Scientist: The target is a DUF1433 domain-containing protein from Bacillaceae: MNQQTYDDETIQKAMETAESYLKNNYKDIQSVEFDDKDFTSPMGGFLVTGKINGTAKFSVSMDNNFRVGSLGRGHGFPEEKDECKDKTCDY

The starting antibody Fv, numbered sequentially along each chain, is: VH: EVQLVQSGAEVKKPGASVKVSCKASGYTFTDYDMHWVRQAPGQGLEWIGYIIPKFGLATYRRKFQGRVTMTADTSTSTVYMELSSLRSEDTAVYYCARVLPPSYFGPYFGYWGQGTLVTVSS VL: DVQVTQSPSSLSASVGDRVTITCRSSQSLLRSDGKNSLSWYLHKPGKAPQLLIYEASTRASGVPDRFSGSGSGTDFTLTISSLQPEDFATYYCQQYRDIRLTFGQGTKVEIK

The predicted pose of the binder on its target:
């Protein structure tokens, strides 16, 4: 298992990565709100959760190198950008 | 001991829907994503999508978008996959599969259900 | 989607043979942490798939050491050093570099 880091700078980087992932891969991301909780995992990496556009829930998991591993999309989530339909766009 | 136990075989007509269950035990249900993979006769393995049980949020392969819905019931540690507008080519064995580590290290599947045969015939 | 293609599609072999199966990806599976997002499975009719190798070269718990994986980037190899009777099965590679997972088409290993 990989080494974990929990300092504020690292957690902020995870949140920024999740926001960047969402904005670069999905249409019409107007706002991103993060849940007020600990996004770290005992097994390493980060599970960042929140809402986009005030309504659609998300969860973004990533490793200690800030590589996104999974995305959960709630009801009303915007569609992927056309150029990102067949592979994940850079974030 | 991690176990994934699926519902029994189904026979359906074209145009119907099927809902396959996968009951998990032996681990903390909400800590791991659950994937669905199918194999049609004479074909290889095909990934369908996954659900994140903690949040009830899912991602589906585009081919199934609009026809598949995955849900989780945390009170019974059970995930469900419903596939609608069935066609003969949906005949397959459907497996639930749990990732071995948390999904952010990559979804590779160490635990599998026994499989559920869904037959779609007119 | 990231495509992974196996070679050969099938092969015939005898107990004791060394067997090599390749998996080629349309895109690099190498991650920034130096690991490759590739796994290998064994699948027999009537059974669930069994994980053999993950991260290209790490053997899953309980998998015999005759199974080994190698490769990086786009080219990967599964090697069975001395084929046993229980190894006659279909083998699949699977990429997880992208969140949209894909499996290779499979390689059937048959008894000669």
């Amino acid at each position: 298992m990989n080494q974990q880091t929990y300092d504020d700078e690292t957690i902020q980087k995870a949140m920024e990565t999740a926001e960047s992932y969402l904005k670069n891969n999905y249409k019409d991301i107007q706002s991103v709100e993060f849940d007020d909780k600990d996004f770290t995992s005992p097994m390493g990496g980060f599970l960042v959760t929140g809402k986009i556009n005030g309504t659609a829930k998300f969860s973004v998991s990533m490793d200690n190198n800030f590589r996104v591993g999974s995305l959960g999309r709630g009801h009303g989530f915007p569609e992927e950008k056309d150029e990102c339909k067949d592979k994940t766009c850079d974030y | 001991e991690v176990q994934l136990v699926q519902s029994g075989a189904e026979v359906k007509k074209p145009g119907a829907s099927v809902k396959v269950s996968c009951k998990a035990s032996g681990y903390t249900f909400t800590d791991y994503d659950m994937h669905w993979v199918r194999q049609a006769p004479g074909q290889g393995l095909e990934w369908i999508g996954y659900i994140i049980p903690k949040f009830g949020l899912a991602t589906y392969r585009r081919k199934f978008q609009g026809r598949v819905t995955m849900t989780a019931d945390t009170s019974t540690s059970t995930v469900y996959m419903e596939l609608s507008s069935l066609r003969s080519e949906d005949t397959a064995v459907y497996y639930c599969a749990r990732v071995l580590p948390p999904s952010y290290f990559g979804p590779y599947f160490g635990y599998w259900g026994q499989g559920t045969l869904v037959t779609v015939s007119s | 989607d990231v495509q992974v293609t196996q070679s050969p599609s099938s092969l015939s072999a005898s107990v004791g043979d060394r067997v090599t199966i390749t998996c080629r990806s349309s895109q690099s599976l190498l991650r920034s942490d130096g690991k490759n997002s590739l796994s290998w499975y064994l699948h027999k009719p009537g059974k669930a798939p069994q994980l053999l190798i993950y991260e290209a070269s790490t053997r899953a718990s309980g998998v015999p050491d005759r199974f080994s994986g190698s490769g990086s980037g786009t080219d990967f190899t599964l090697t069975i050093s001395s084929l046993q009777p229980e190894d006659f099965a279909t083998y699949y590679c699977q990429q997880y570099r992208d969140i949209r997972l894909t499996f290779g088409q499979g390689t059937k290993v048959e008894i000669k």

All structures and binding effects here are computed predictions, not measurements.

Would VH Tyr50 to His with VH Thr59 to Ile bind better or worse than the starting design?

Colleague: Neither; the prediction is about the same. His50 keeps the hydrogen bond to the target's Leu71 backbone but loses tyrosine's packing against Ser70 and Leu71. Ile59 does the reverse, trading a hydrogen bond to Leu71 for packing, so the changes may offset each other.

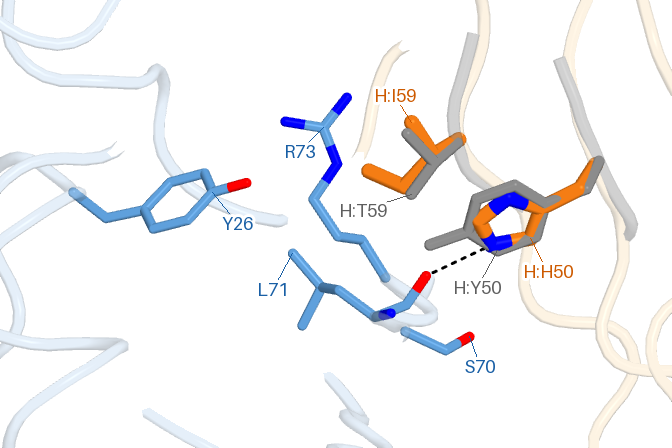
VH Tyr50 to His and Thr59 to Ile by target Ser70 and Leu71, with old side chains gray, new ones orange and target residues blue. Only one of the repeated predictions is pictured each time, with dashes for its possible hydrogen bonds; a bond that most other predictions lack is treated as absent in the text.

Scientist: Does VH Tyr50 to Trp with VH Thr59 to Val bind more tightly than the starting design?

Colleague: No; predicted binding is far weaker. This mutant cannot be placed reliably on the target, so contacts offer no explanation. Tryptophan may be too bulky, and valine lacks threonine's hydroxyl.

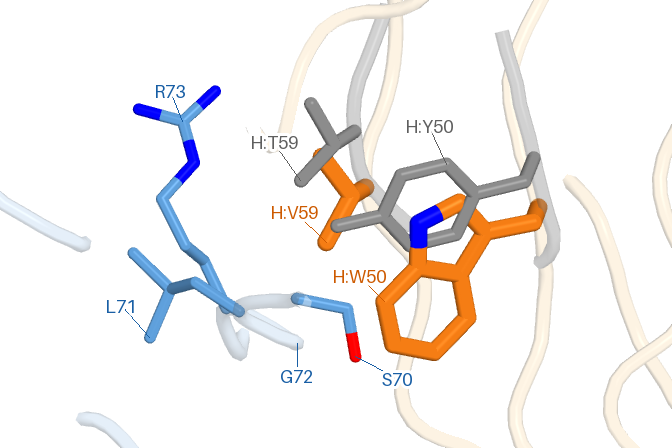
VH Tyr50 to Trp and Thr59 to Val, with target Ser70 through Arg73.

Scientist: Which way does affinity move with VH Ile52 to Val and VH Ala58 to Ser?

Colleague: Upward, in the prediction, and both are carried forward. Ser58 makes a backbone-to-backbone hydrogen bond with target Arg73, which alanine only grazes. Val52, like isoleucine, just brushes target Ser59 and Gly72. The loop may sit better against the target's strand, though neither substitution is tested alone.

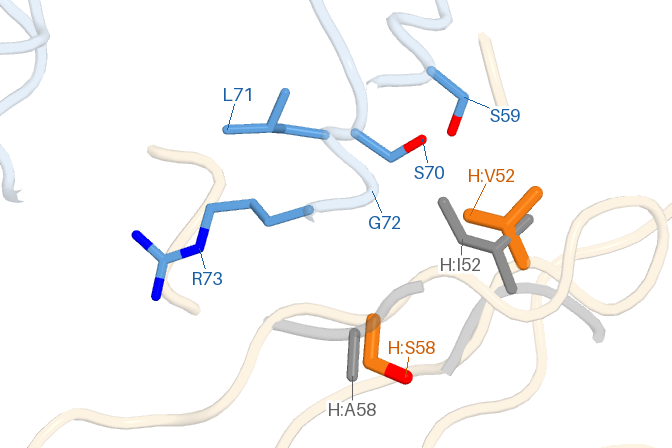
VH Ile52 to Val and Ala58 to Ser near target Ser59, Gly72 and Arg73.

Scientist: What does VH Val52 to His do to affinity?

Colleague: It reduces predicted affinity. Histidine only skims target Leu47 and Ser59, while VH Phe55 loses its packing on that serine. The larger ring may disturb its neighbour.

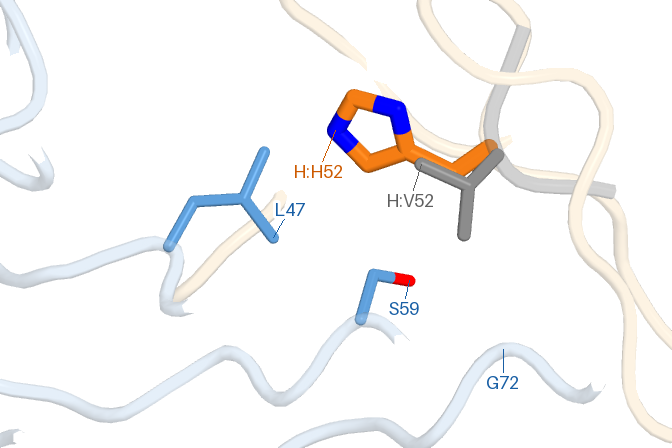
VH Val52 to His near target Leu47, Ser59 and Gly72.

Scientist: True or false: VH Asp33 to Tyr with VH Tyr50 to Trp would boost affinity.

Colleague: False; computed affinity falls sharply, and no dependable bound structure emerges. The original residues hydrogen-bond to target Ser70 and the Leu71 backbone, respectively. Both mutants containing Trp50 fare badly, suggesting crowding, but each carries a second substitution.

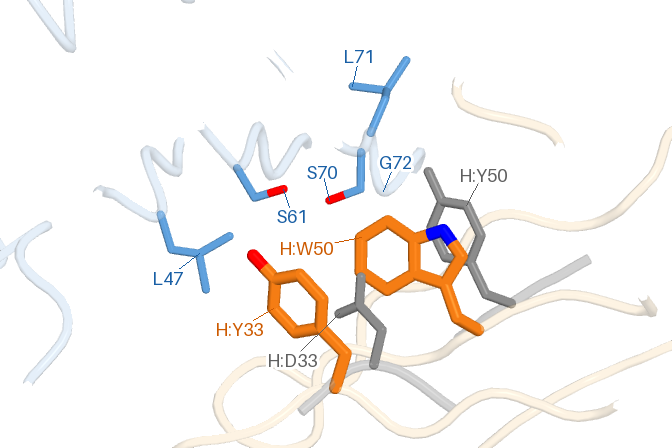
VH Asp33 to Tyr and Tyr50 to Trp, with target Ser70 and Leu71.

Scientist: Would VL Arg97 to Val bind better or worse than the best design so far?

Colleague: Better, by prediction, so Val97 stays. Either residue makes only glancing contact with target Arg67. Removing a positive charge near another probably relieves repulsion.

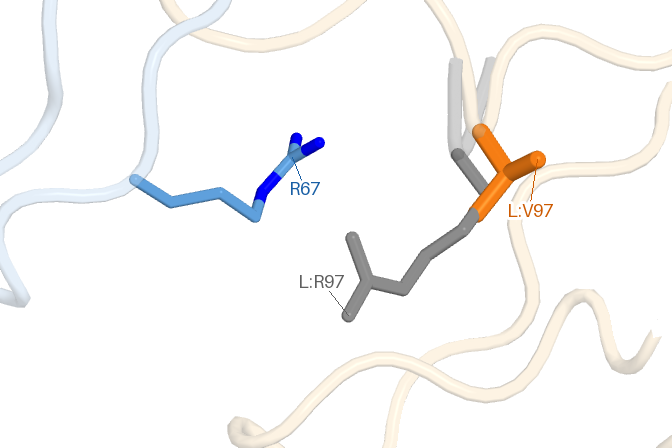
VL Arg97 to Val beside target Arg67.

Scientist: Does VH Leu57 to Tyr with VH Pro102 to Leu tighten binding?

Colleague: No; modelled binding is much weaker. Tyr57 keeps leucine's packing on target Lys57, Phe58, Ser59 and Gly72 but loses Arg73. Leu102 gives up proline's light touch on target Met43, and VH Tyr104 comes off target Ser61. Either substitution could be responsible.

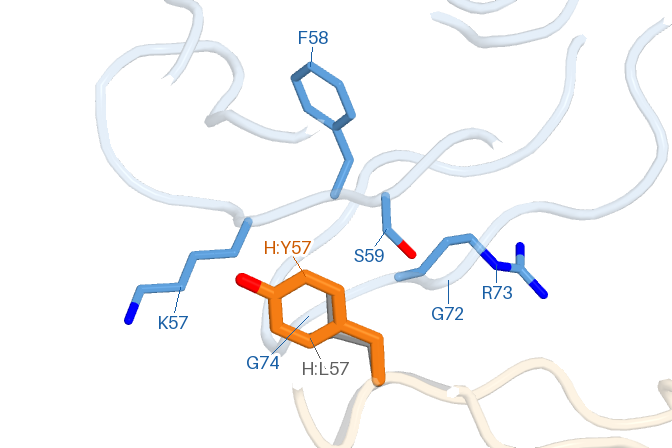
VH Leu57 to Tyr among target Lys57, Phe58, Ser59 and Arg73.

Scientist: Where does affinity go with VH Pro107 to Asn and VL Arg100 to Lys?

Colleague: Steeply upward in the prediction, and both join the best design so far. Asn107 hydrogen-bonds to the target's Gly69 backbone, whereas proline has no lasting contact. Lys100 keeps arginine's salt bridge to target Glu80 and hydrogen bond to the Cys84 backbone, adds packing on Glu80, and drops bonds to Lys85 and Thr88. VH Tyr104 also gains packing on target Asp63. The new backbone bond may matter, but the credit belongs to the pair.

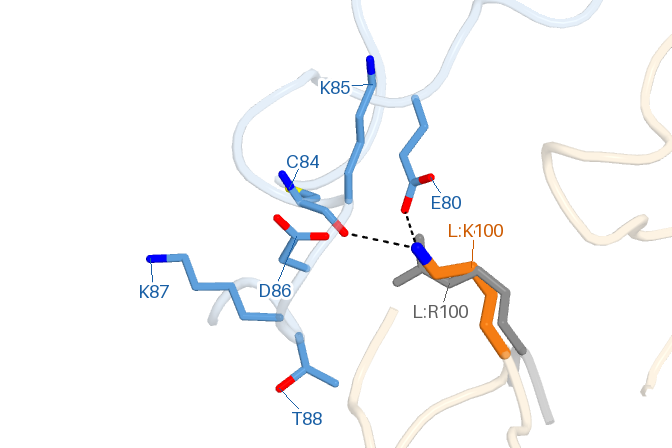
VL Arg100 to Lys near target Glu80, Cys84, Lys85 and Thr88.

Scientist: What happens to affinity with Asp33 to Gly in both VH and VL?

Colleague: It is predicted to drop greatly. The VL substitution removes a like charge near target Asp63, but the VH substitution removes the hydrogen bond to target Ser70. VH Tyr104 also loses its hold on target Gly44, Gly45 and Ser61. Those losses, perhaps with looser loops, may outweigh any electrostatic relief.

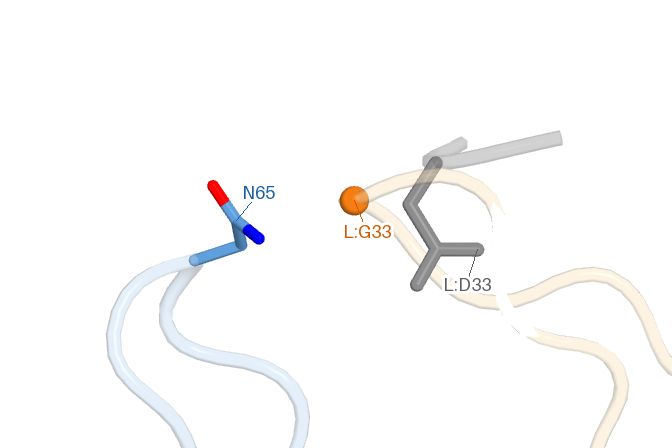
VL Asp33 to Gly beside target Asn65.

Scientist: True or false: VL Ile99 to Lys would raise affinity.

Colleague: False; expected affinity goes far down. Isoleucine lies against target Gly69, Ser70 and Leu71, while lysine rests on Tyr21 instead. VL Gln27 also loses its contacts with target Thr88. A flexible, charged side chain seems a poor replacement for hydrophobic packing on this strand.

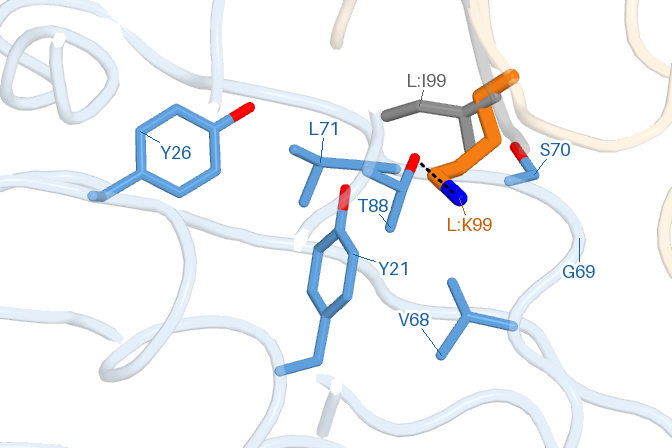
VL Ile99 to Lys near target Tyr21 and Gly69 through Leu71.

Scientist: Would VH Asp31 to Tyr with VH Val52 to His bind better or worse?

Colleague: Worse, as modelled. Tyr31 retains contact with target Met43 and adds Pro42, and His52 now presses against target Leu47. More contact need not help. His52 is the likelier culprit, since it is also unfavorable alone.

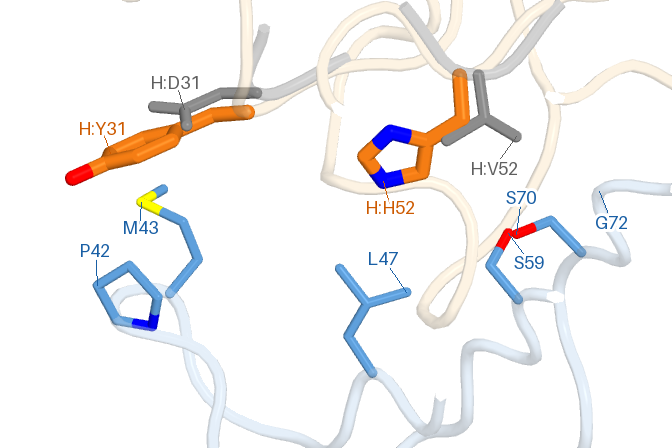
VH Asp31 to Tyr and Val52 to His near target Pro42, Met43 and Leu47.

Scientist: Does the VH Ser58 to Asp mutant bind more tightly?

Colleague: No; computed binding is far weaker, although the backbone bond to target Arg73 survives. VH Arg62 switches its salt bridge from target Glu80 to Asp86, and VL Asp1 sits near that same negative residue. Added negative charge may unsettle this arrangement, but the local contacts don't explain the drop.

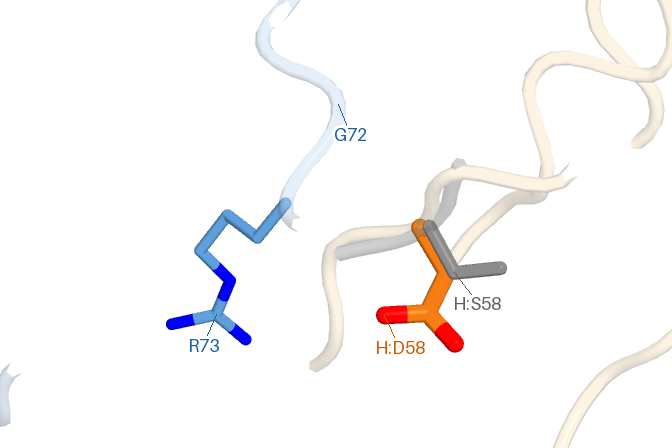
VH Ser58 to Asp beside target Gly72 and Arg73.

Scientist: Which direction does affinity take with VL Gln27 to Asn and VL Ile99 to Gln?

Colleague: Downward, by prediction. The shorter Asn27 loses glutamine's hydrogen bonds and packing with target Thr88, although VL Asp98 picks up bonds there. Gln99 hydrogen-bonds to target Tyr21 and the Val68 backbone but leaves Gly69 through Leu71. The new polar contacts apparently cannot repay the combined losses.

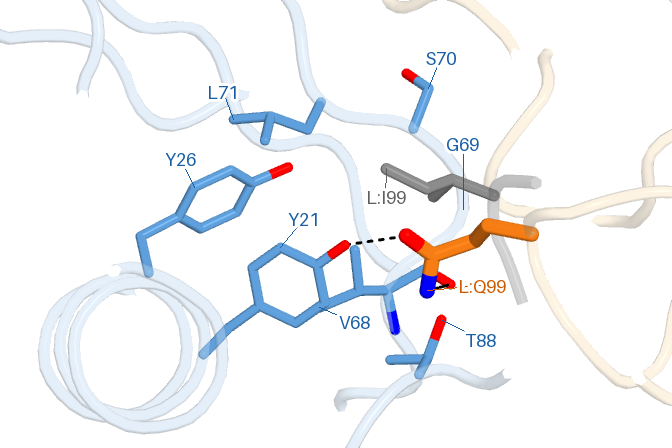
VL Ile99 to Gln near target Tyr21 and Val68 through Leu71.

Scientist: What do VH Leu57 to Phe and VL Tyr96 to Asn do to affinity?

Colleague: They reduce modelled affinity severely. Phe57 keeps leucine's partners and adds target Gly74, while Asn96 loses a faint contact with target Arg67. Meanwhile VH Ser58 loses its bond to target Arg73, and VH Tyr104 leaves target Gly44 and Gly45. The ring may displace its loop, or VL Tyr96 may be a structural support.

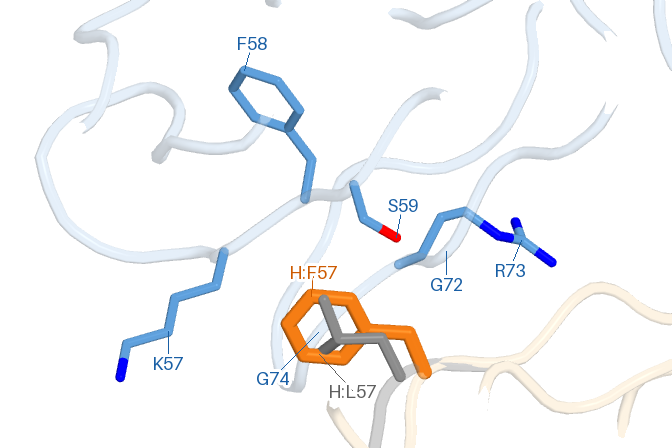
VH Leu57 to Phe among target Lys57, Phe58, Arg73 and Gly74.

Scientist: True or false: VH Phe55 to Met would boost affinity.

Colleague: False; predicted affinity stays about level, so Phe55 remains. Methionine still covers target Thr49 and Ser59 but not Leu47, suggesting that a ring is not essential here.

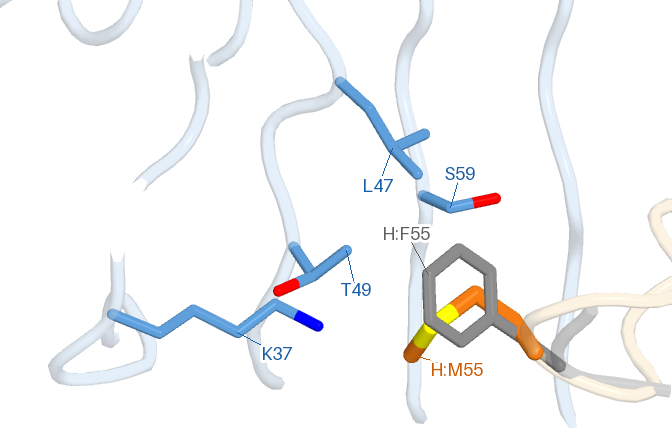
VH Phe55 to Met near target Leu47, Thr49 and Ser59.

Scientist: Which design is best overall?

Colleague: The one with VH Val52, Ser58 and Asn107 plus VL Val97 and Lys100, predicted to bind far better than the start: VH: EVQLVQSGAEVKKPGASVKVSCKASGYTFTDYDMHWVRQAPGQGLEWIGYIVPKFGLSTYRRKFQGRVTMTADTSTSTVYMELSSLRSEDTAVYYCARVLPPSYFGNYFGYWGQGTLVTVSS VL: DVQVTQSPSSLSASVGDRVTITCRSSQSLLRSDGKNSLSWYLHKPGKAPQLLIYEASTRASGVPDRFSGSGSGTDFTLTISSLQPEDFATYYCQQYVDIKLTFGQGTKVEIK

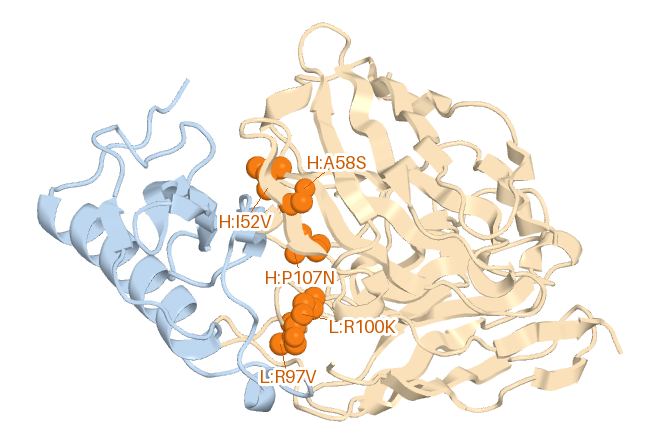
The final complex, with the target pale blue, the binder pale orange and side chains that differ from the start as orange spheres.

Scientist: What does this target want from a binder?

Colleague: The predictions favor a close fit along its Gly69 to Arg73 strand: hydrogen bonds from VH Asp33, Tyr50, Thr59, Asn107 and the Ser58 backbone, with aliphatic packing from VH Leu57 and VL Ile99. Around that, they favor VH Tyr104 against target Gly44 and Ser61, a hydrophobic side chain at VH 55, a positive one at VL 100 facing target Glu80, and a neutral one at VL 97 near target Arg67.

They disfavor histidine at VH 52, aspartate at VH 58 and lysine at VL 99. Tryptophan at VH 50, aromatics at VH 57 and glutamine at VL 99 also look risky, though that evidence comes only from paired substitutions.